# Substitutions in a minibinder against a Tepidicaulis protein

The target is a conserved protein from Tepidicaulis, and the sequence used here may be a single domain of it.

Target sequence: MAAAGKERKCILSGEVMPAERLVRFVVGPEGQLVPDLAEKLPGRGIWLEARREALEKALKKGLFSRAARQKVEAPEDLGAQVGALLARRALDSLSLARRAGALVAGQERVFELIVKGKALAVIEARDAGADGKKRLRARLKALDQQDLPVVRGPDAEQFGLALGRTNVVHAALTDQRMKSKVLADLARWTTWEPISGSGGKGSE

The site combines short strands, the loops beside them and the edges of helices, with both hydrophobic and basic side chains. The binder is a 69-residue helical miniprotein with a long loop after its first helix.

Starting binder: ESLIVRYLKAWLKYYEKNPEKAKKAKKNEEDDYYYDDPPAGFSGISYEELLAMYEDALANGDLSEYLAQ

In silico complex, binder last:
Amino acid sequence: MAAAGKERKCILSGEVMPAERLVRFVVGPEGQLVPDLAEKLPGRGIWLEARREALEKALKKGLFSRAARQKVEAPEDLGAQVGALLARRALDSLSLARRAGALVAGQERVFELIVKGKALAVIEARDAGADGKKRLRARLKALDQQDLPVVRGPDAEQFGLALGRTNVVHAALTDQRMKSKVLADLARWTTWEPISGSGGKGSE
Amino acid sequence: ESLIVRYLKAWLKYYEKNPEKAKKAKKNEEDDYYYDDPPAGFSGISYEELLAMYEDALANGDLSEYLAQ
């Protein structure tokens, strides 16, 4: 009911999906293509799945120009710019969750929350070492909590900066509302530039 | 200067050069109406809303609640 989010159609695929899986763009009076991650800018919105390759394809196919009924121009590095904006938004969501008391950092503290059944999701730094990743998964298996979501976060340095600490490898979300916001922002950032192996079998 | 500030400024300059189009902005309309529909061309942008957003962006920068990305 109230939790059903808005849906929009992706200009590239034509598929209707939740807006949190898309990036909104607006077009200025001289054809300037501008990303609108907060979905607050006035003007006609043009929506695209949150994937850098989708942006490159949509630009190459002239899909923004067709939708806007005018020539649309984008900087050559727009894909990188959108990626940076998505990263900043996700880091801001992590900072907000910490300030709201909804995010707890540190492997021992995270394990305590998992044991108590209070961790709703775990965020793992994208550059976490193999041993740290294995330790978390072994602990989840030992506690029969392998269904607990573990999601890709920033690298440890960025994660720490967002939380006012030096480095953070693991953190846990403890509030459902903040979990939903943080995971949506992290997911959109993750799908924008996925890890090489997650992009498909043909990556090289 | 952020892409948002440049976007808002570009529309304000456009309305200054095309005052007849600014009159339409007073009526409507903007809104959530941009729901994946056919191309509508240029329309639906309120001059008053643009100015308010621009002033808010200048006053608050990246801290503007409604314009932060």

All structures and binding outcomes here come from computation, and none is an experimental measurement.

At the start, binder Y7 in the first helix lies against target V26, V27, G28, V34 and L41 and hydrogen-bonds to the backbone of target P42. Each variant is compared with the baseline, the best design so far.

## A10->Q + I45->H

What do two polar side chains do, one in the first helix and one in the loop? The pair is predicted to be neutral, and the baseline stands. Binder Q10 keeps alanine's contact with target P29 and adds a hydrogen bond to target Q32, while H45 meets target P42 as isoleucine did. The pose shifts, but the added bond brings no net gain.

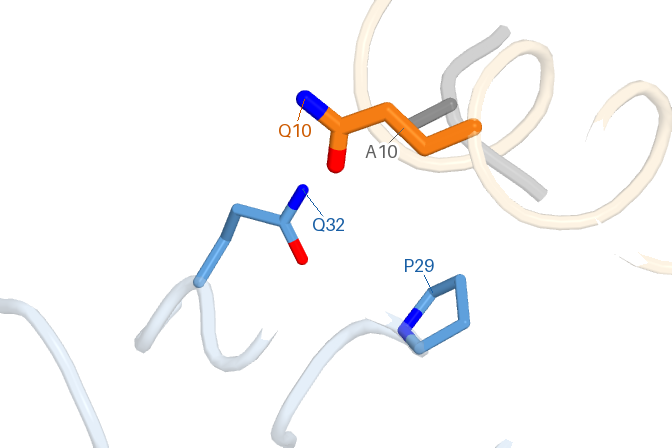
A10->Q with target P29 and Q32, with the old side chain gray, the new one orange and target residues blue, as in all close-ups. The close-ups each come from a single predicted structure, whose polar contacts are dashed; the text counts only contacts that most of the models share.

## S43->A

Does removing a hydroxyl from the loop matter? Predicted affinity rises, and this becomes the baseline. Serine had no steady target contact, whereas A43 forms a backbone-to-backbone hydrogen bond with target G43. Binder Y33, Y35 and P38 also gain contacts, with target V16, W47 and G43 respectively. Alanine may favor a loop shape that fits the surface more closely.

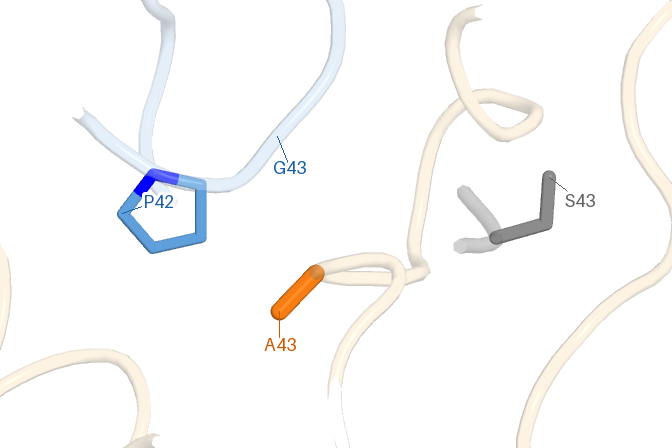
S43->A near target P42 and G43, with the old binder laid onto the new pose.

## Y34->E + P38->L

What about an acid and a leucine in the same loop? The variant ranks better, and both substitutions are carried forward. Binder Y34 touched target E7 and bonded through its backbone to target R8; E34 instead lies against R8 and forms a salt bridge with target K6. L38 keeps proline's contact with target G43 and adds packing and a backbone hydrogen bond to target R44. Binder Y7 and D36 gain bonds to target V27 and W47, although Y33 and Y35 lose packing. Either substitution could be responsible.

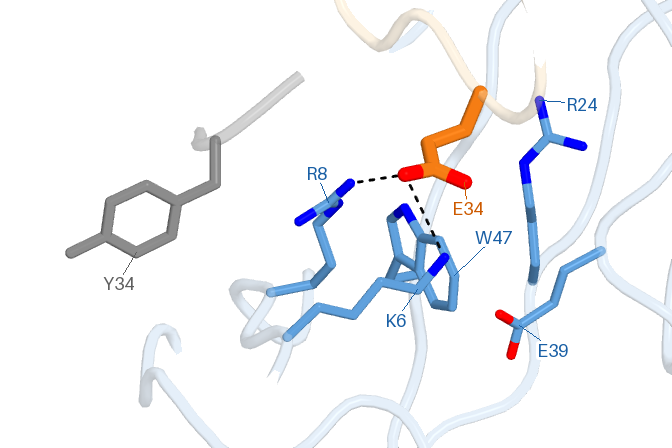
Y34->E among target K6, R8, R24, E39 and W47.

## L3->F + W11->V + E34->F

How does the binder take two new phenylalanines and a valine? Predicted affinity falls sharply, and the variant is dropped. Binder L3 had touched target Q81, W11 had covered target G28 and P29, and E34 had paired with target K6. No reliable bound arrangement emerges. Losing tryptophan's broad surface is a plausible cause, but it is not tested alone.

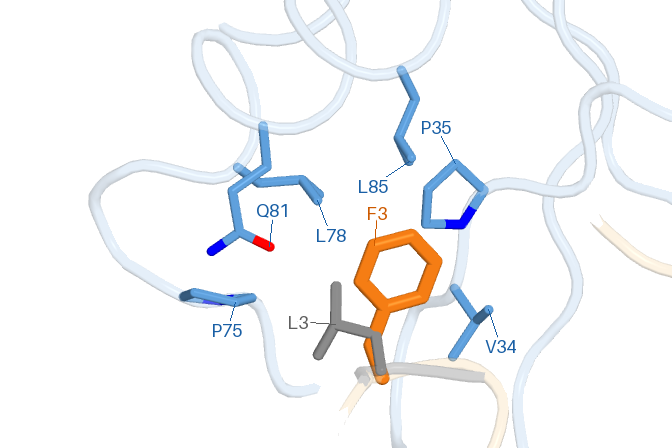
L3->F near target V34, P35, Q81 and L85.

## Q69->N

Does shortening the last side chain change anything? Predicted affinity is about the same, so glutamine stays. Binder Q69 only grazed target D92, while N69 rests on target L37 and bonds to the backbone of target A38. Contacts at a chain end may be too mobile to contribute much.

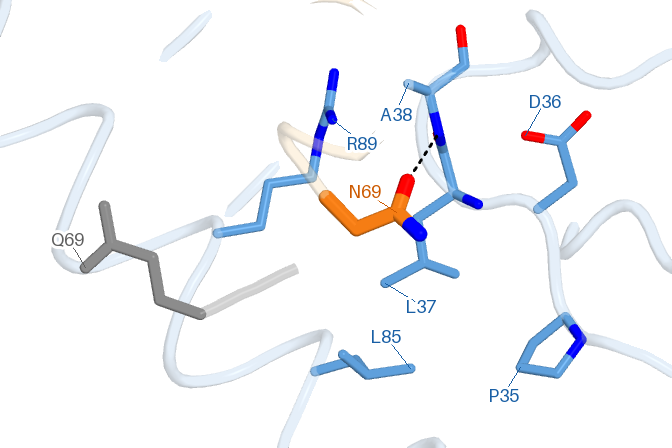
Q69->N near target L37, A38 and R89.

## R6->A

What happens when the first helix gives up an arginine? The substitution is predicted to be neutral and is not kept. Neither side chain holds a steady contact with the target, and new packing between binder D62 and target R88 makes no evident difference.

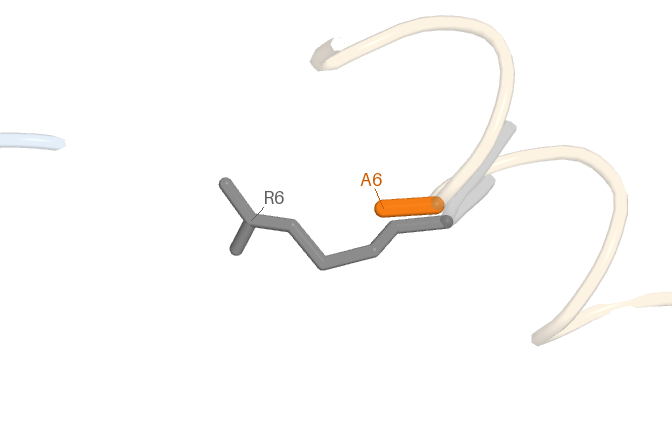
R6->A, with no target residue close enough to draw.

## Y14->F + Y33->W + A40->L

What comes of exchanging two aromatics and enlarging a loop alanine? The variant ranks level with the baseline, which is retained. Binder F14 covers target P29 as tyrosine did, and position 33 lacks steady contact either way. L40 trades alanine's contact with target Q70 for target R44, A68 and R69, but binder L38 loses its packing on R44. Gains and losses may cancel.

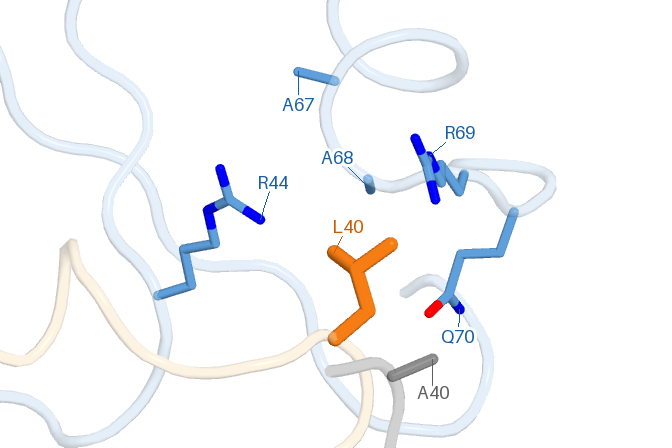
A40->L beside target R44, A68, R69 and Q70.

## L3->H + L8->V

Can histidine and valine stand in for two leucines of the first helix? They are expected to hurt badly and are discarded. Binder position 3 moves from target Q81 to P35 and L85, while V8 loses leucine's contact with target P42. The pose shifts, and binder D36 loses its salt bridge to target R8 and its bond to W47. Valine is shorter and less suited to helices, which could contribute, though histidine may share the blame.

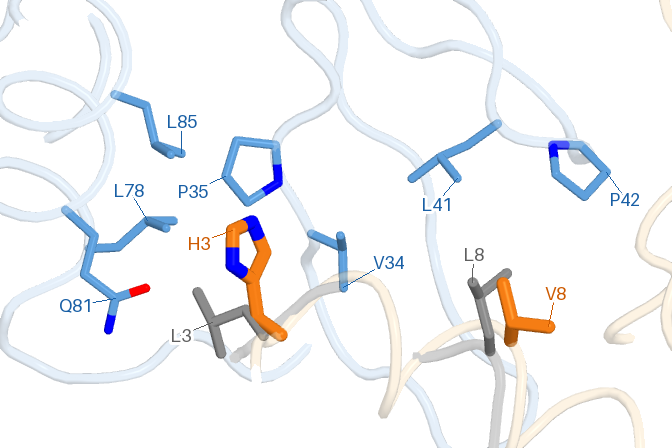
L3->H + L8->V near target P35, L41, P42, Q81 and L85.

## E34->Y + Q69->N

What if tyrosine returns to position 34 alongside the terminal asparagine? Predicted affinity hardly moves, and the baseline holds. Binder Y34 gives up the salt bridge to target K6 and only brushes target R8 and R24. N69, in place of a glancing contact with target D92, bonds to the backbone of target R89. Since asparagine alone was neutral, the salt bridge appears dispensable, suggesting that L38 drove the earlier gain.

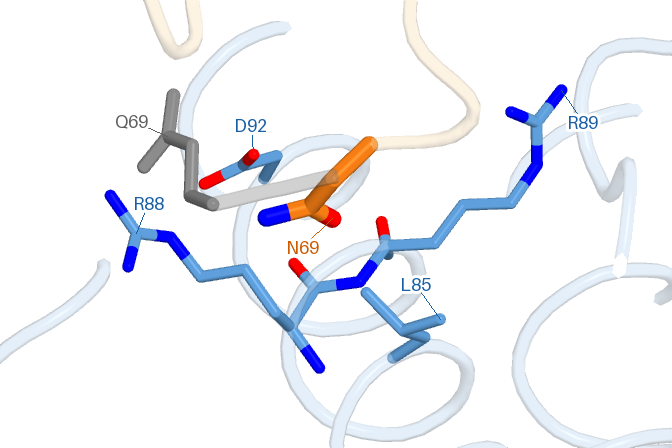
Q69->N near target L85, R88, R89 and D92.

## Y66->F

Does a hydroxyl in the third helix count? Its removal is predicted to be neutral, so tyrosine stays. Binder Y66 skimmed target K40 and L41, and F66 skims only K40. Binder Y7 loses its bond to target V27, as in some other neutral variants, so that bond alone seems not to decide the outcome.

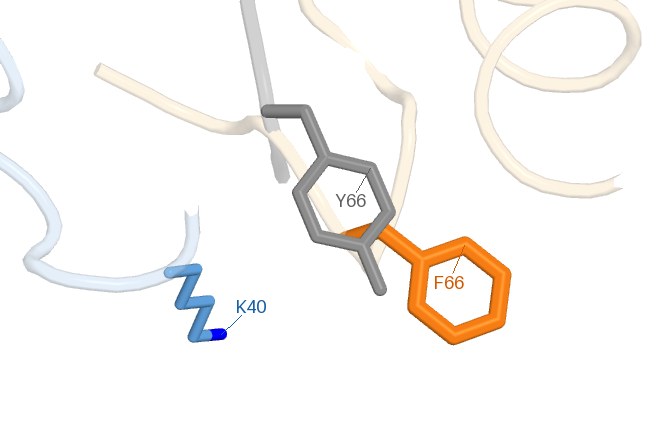
Y66->F beside target K40.

## E34->Y + A40->P + Q69->N

What does a loop proline do together with Y34 and N69? Predicted affinity is higher, and all three enter the baseline. Binder P40 keeps alanine's contact with target Q70 and adds target R69, while binder D32 gains a backbone bond to target R8. Y34 loses glutamate's contacts, and N69 merely grazes target K181. Those two substitutions were neutral without proline, so P40 makes the difference here, perhaps by stiffening the loop in a useful shape.

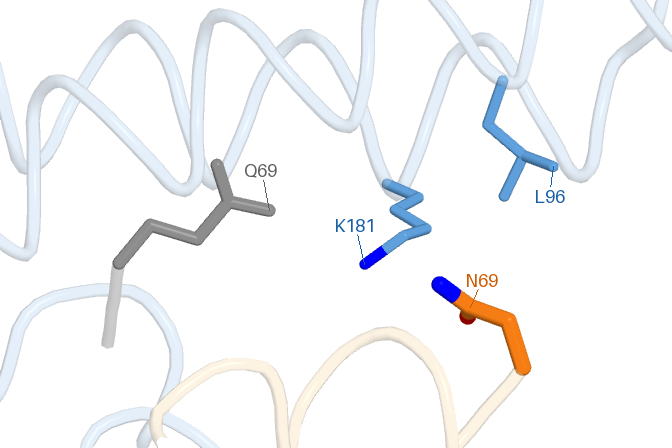
Q69->N near target L96 and K181.

## G41->Q

Can the neighboring glycine take a side chain? The variant ranks far worse, and glycine remains. Binder G41 only brushed target Q70, and Q41 has no steady contact. The pose shifts, and binder Y7, D32 and Y35 lose bonds to target V27, R8 and G45 respectively. Glycine may allow a backbone turn that glutamine adopts poorly.

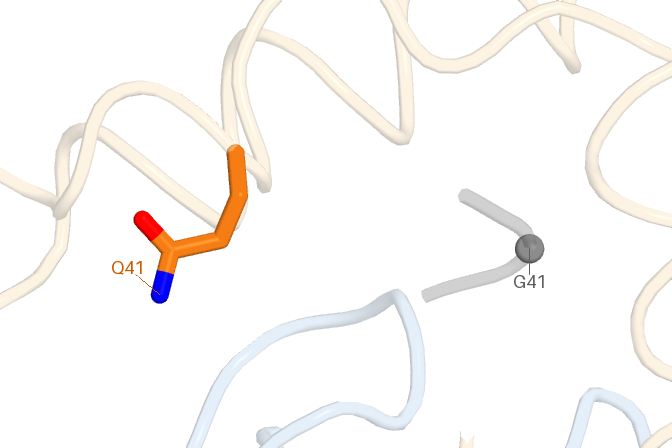
G41->Q, with no target residue close enough to draw.

## A25->G + Y66->F

What follows from a new loop glycine combined with F66? The pair is predicted to be deleterious and is not adopted. Binder position 25 has no steady contact before or after. F66 gains packing on target L37 and L85, yet the same three bonds from binder Y7, D32 and Y35 disappear. Extra flexibility from glycine is a suspect, although F66 was neutral only on an earlier baseline.

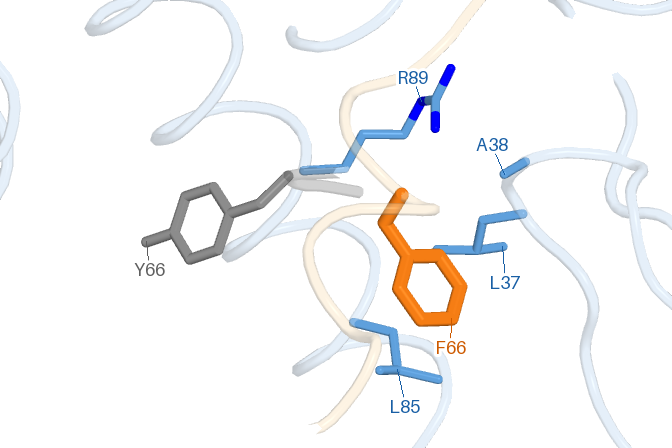
Y66->F near target L37, A38, L85 and R89.

## Y14->F + L38->A

How does phenylalanine in the first helix combine with a smaller loop residue? Predicted affinity is lower, so the baseline is unchanged. Binder F14 still covers target P29. A38, however, only grazes target R44 and R69, losing leucine's packing on G43 and R44 and its backbone bond. Binder D32 and Y33 also let go of target R8. The lost leucine is the likelier cause.

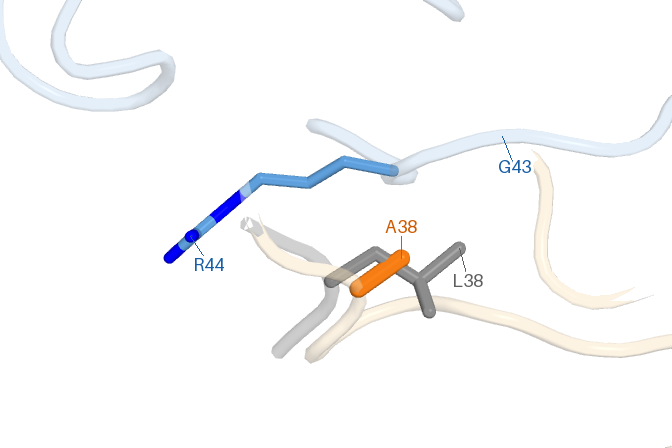
L38->A beside target G43 and R44.

## Y7->E + D32->E + P40->H

What do two glutamates and a histidine do? Predicted affinity falls steeply, and none is kept. Binder Y7 had filled a largely hydrophobic patch, D32 had bonded to target R8, and P40 had rested on target R69 and Q70. The model finds no dependable pose. Putting a charge among valines and leucine is probably costly, but the three effects cannot be separated.

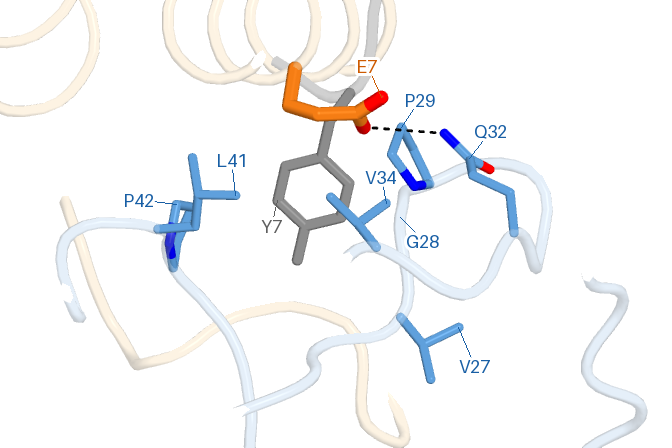
Y7->E among target V27, G28, V34, L41 and P42.

## Y15->F

Does the hydroxyl of this first-helix tyrosine matter? Removing it is expected to hurt greatly, so Y15 stays. Neither residue steadily touches the target, yet the pose shifts and binder Y7, D32 and Y35 lose their bonds to target V27, R8 and G45. Direct contacts do not explain this; the hydroxyl may support the binder's own fold.

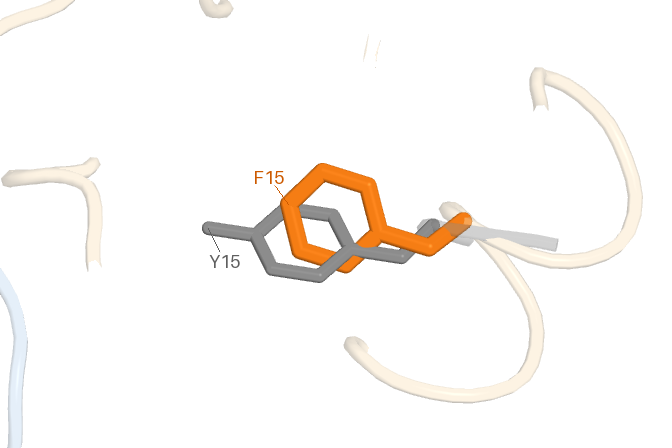
Y15->F, with no target residue close enough to draw.

## The final design

The best design carries P38->L + A40->P + S43->A + Q69->N, with position 34 back at tyrosine. It ranks far better than the start, and its interface is predicted with confidence.

Final binder: ESLIVRYLKAWLKYYEKNPEKAKKAKKNEEDDYYYDDLPPGFAGISYEELLAMYEDALANGDLSEYLAN

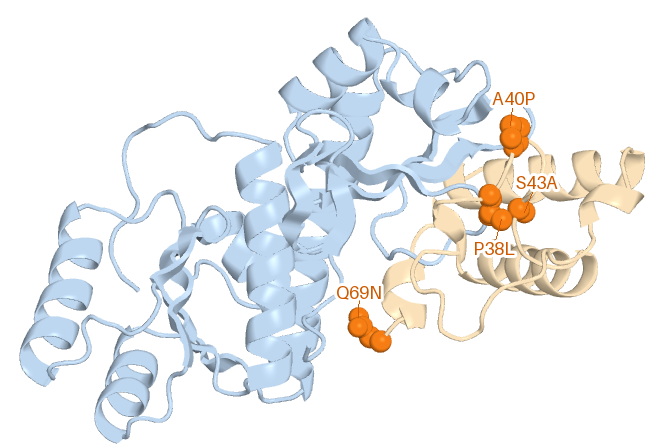
The whole final complex, with the target pale blue, the binder pale orange and side chains that differ from the start as orange spheres.

## What this target wants

The predictions favor a helix with large aromatic and hydrophobic side chains. Binder Y7 covers target V26 to G28, V34, L41 and P42 and bonds to the target's backbone. W11 and an aromatic at position 14 cover target P29, while I4 meets target L41, and L8, I45 and M53 surround target P42.

They also favor a loop shaped for backbone hydrogen bonds: binder D32 to target R8, Y35 to G45, L38 to R44 and A43 to G43. An acid at binder position 36 pairs with target R8 and bonds to W47. The preferred loop has leucine at 38, proline at 40, glycine at 41 and alanine at 43.

The changes to avoid are glutamine at binder position 41 and phenylalanine at 15. Variants that charge position 7, shrink 8, 11 or 38, or put glycine at 25 also fare worse, though always alongside other substitutions. Binder positions 6, 34 and 69 appear tolerant, and added contacts alone do not guarantee higher predicted affinity.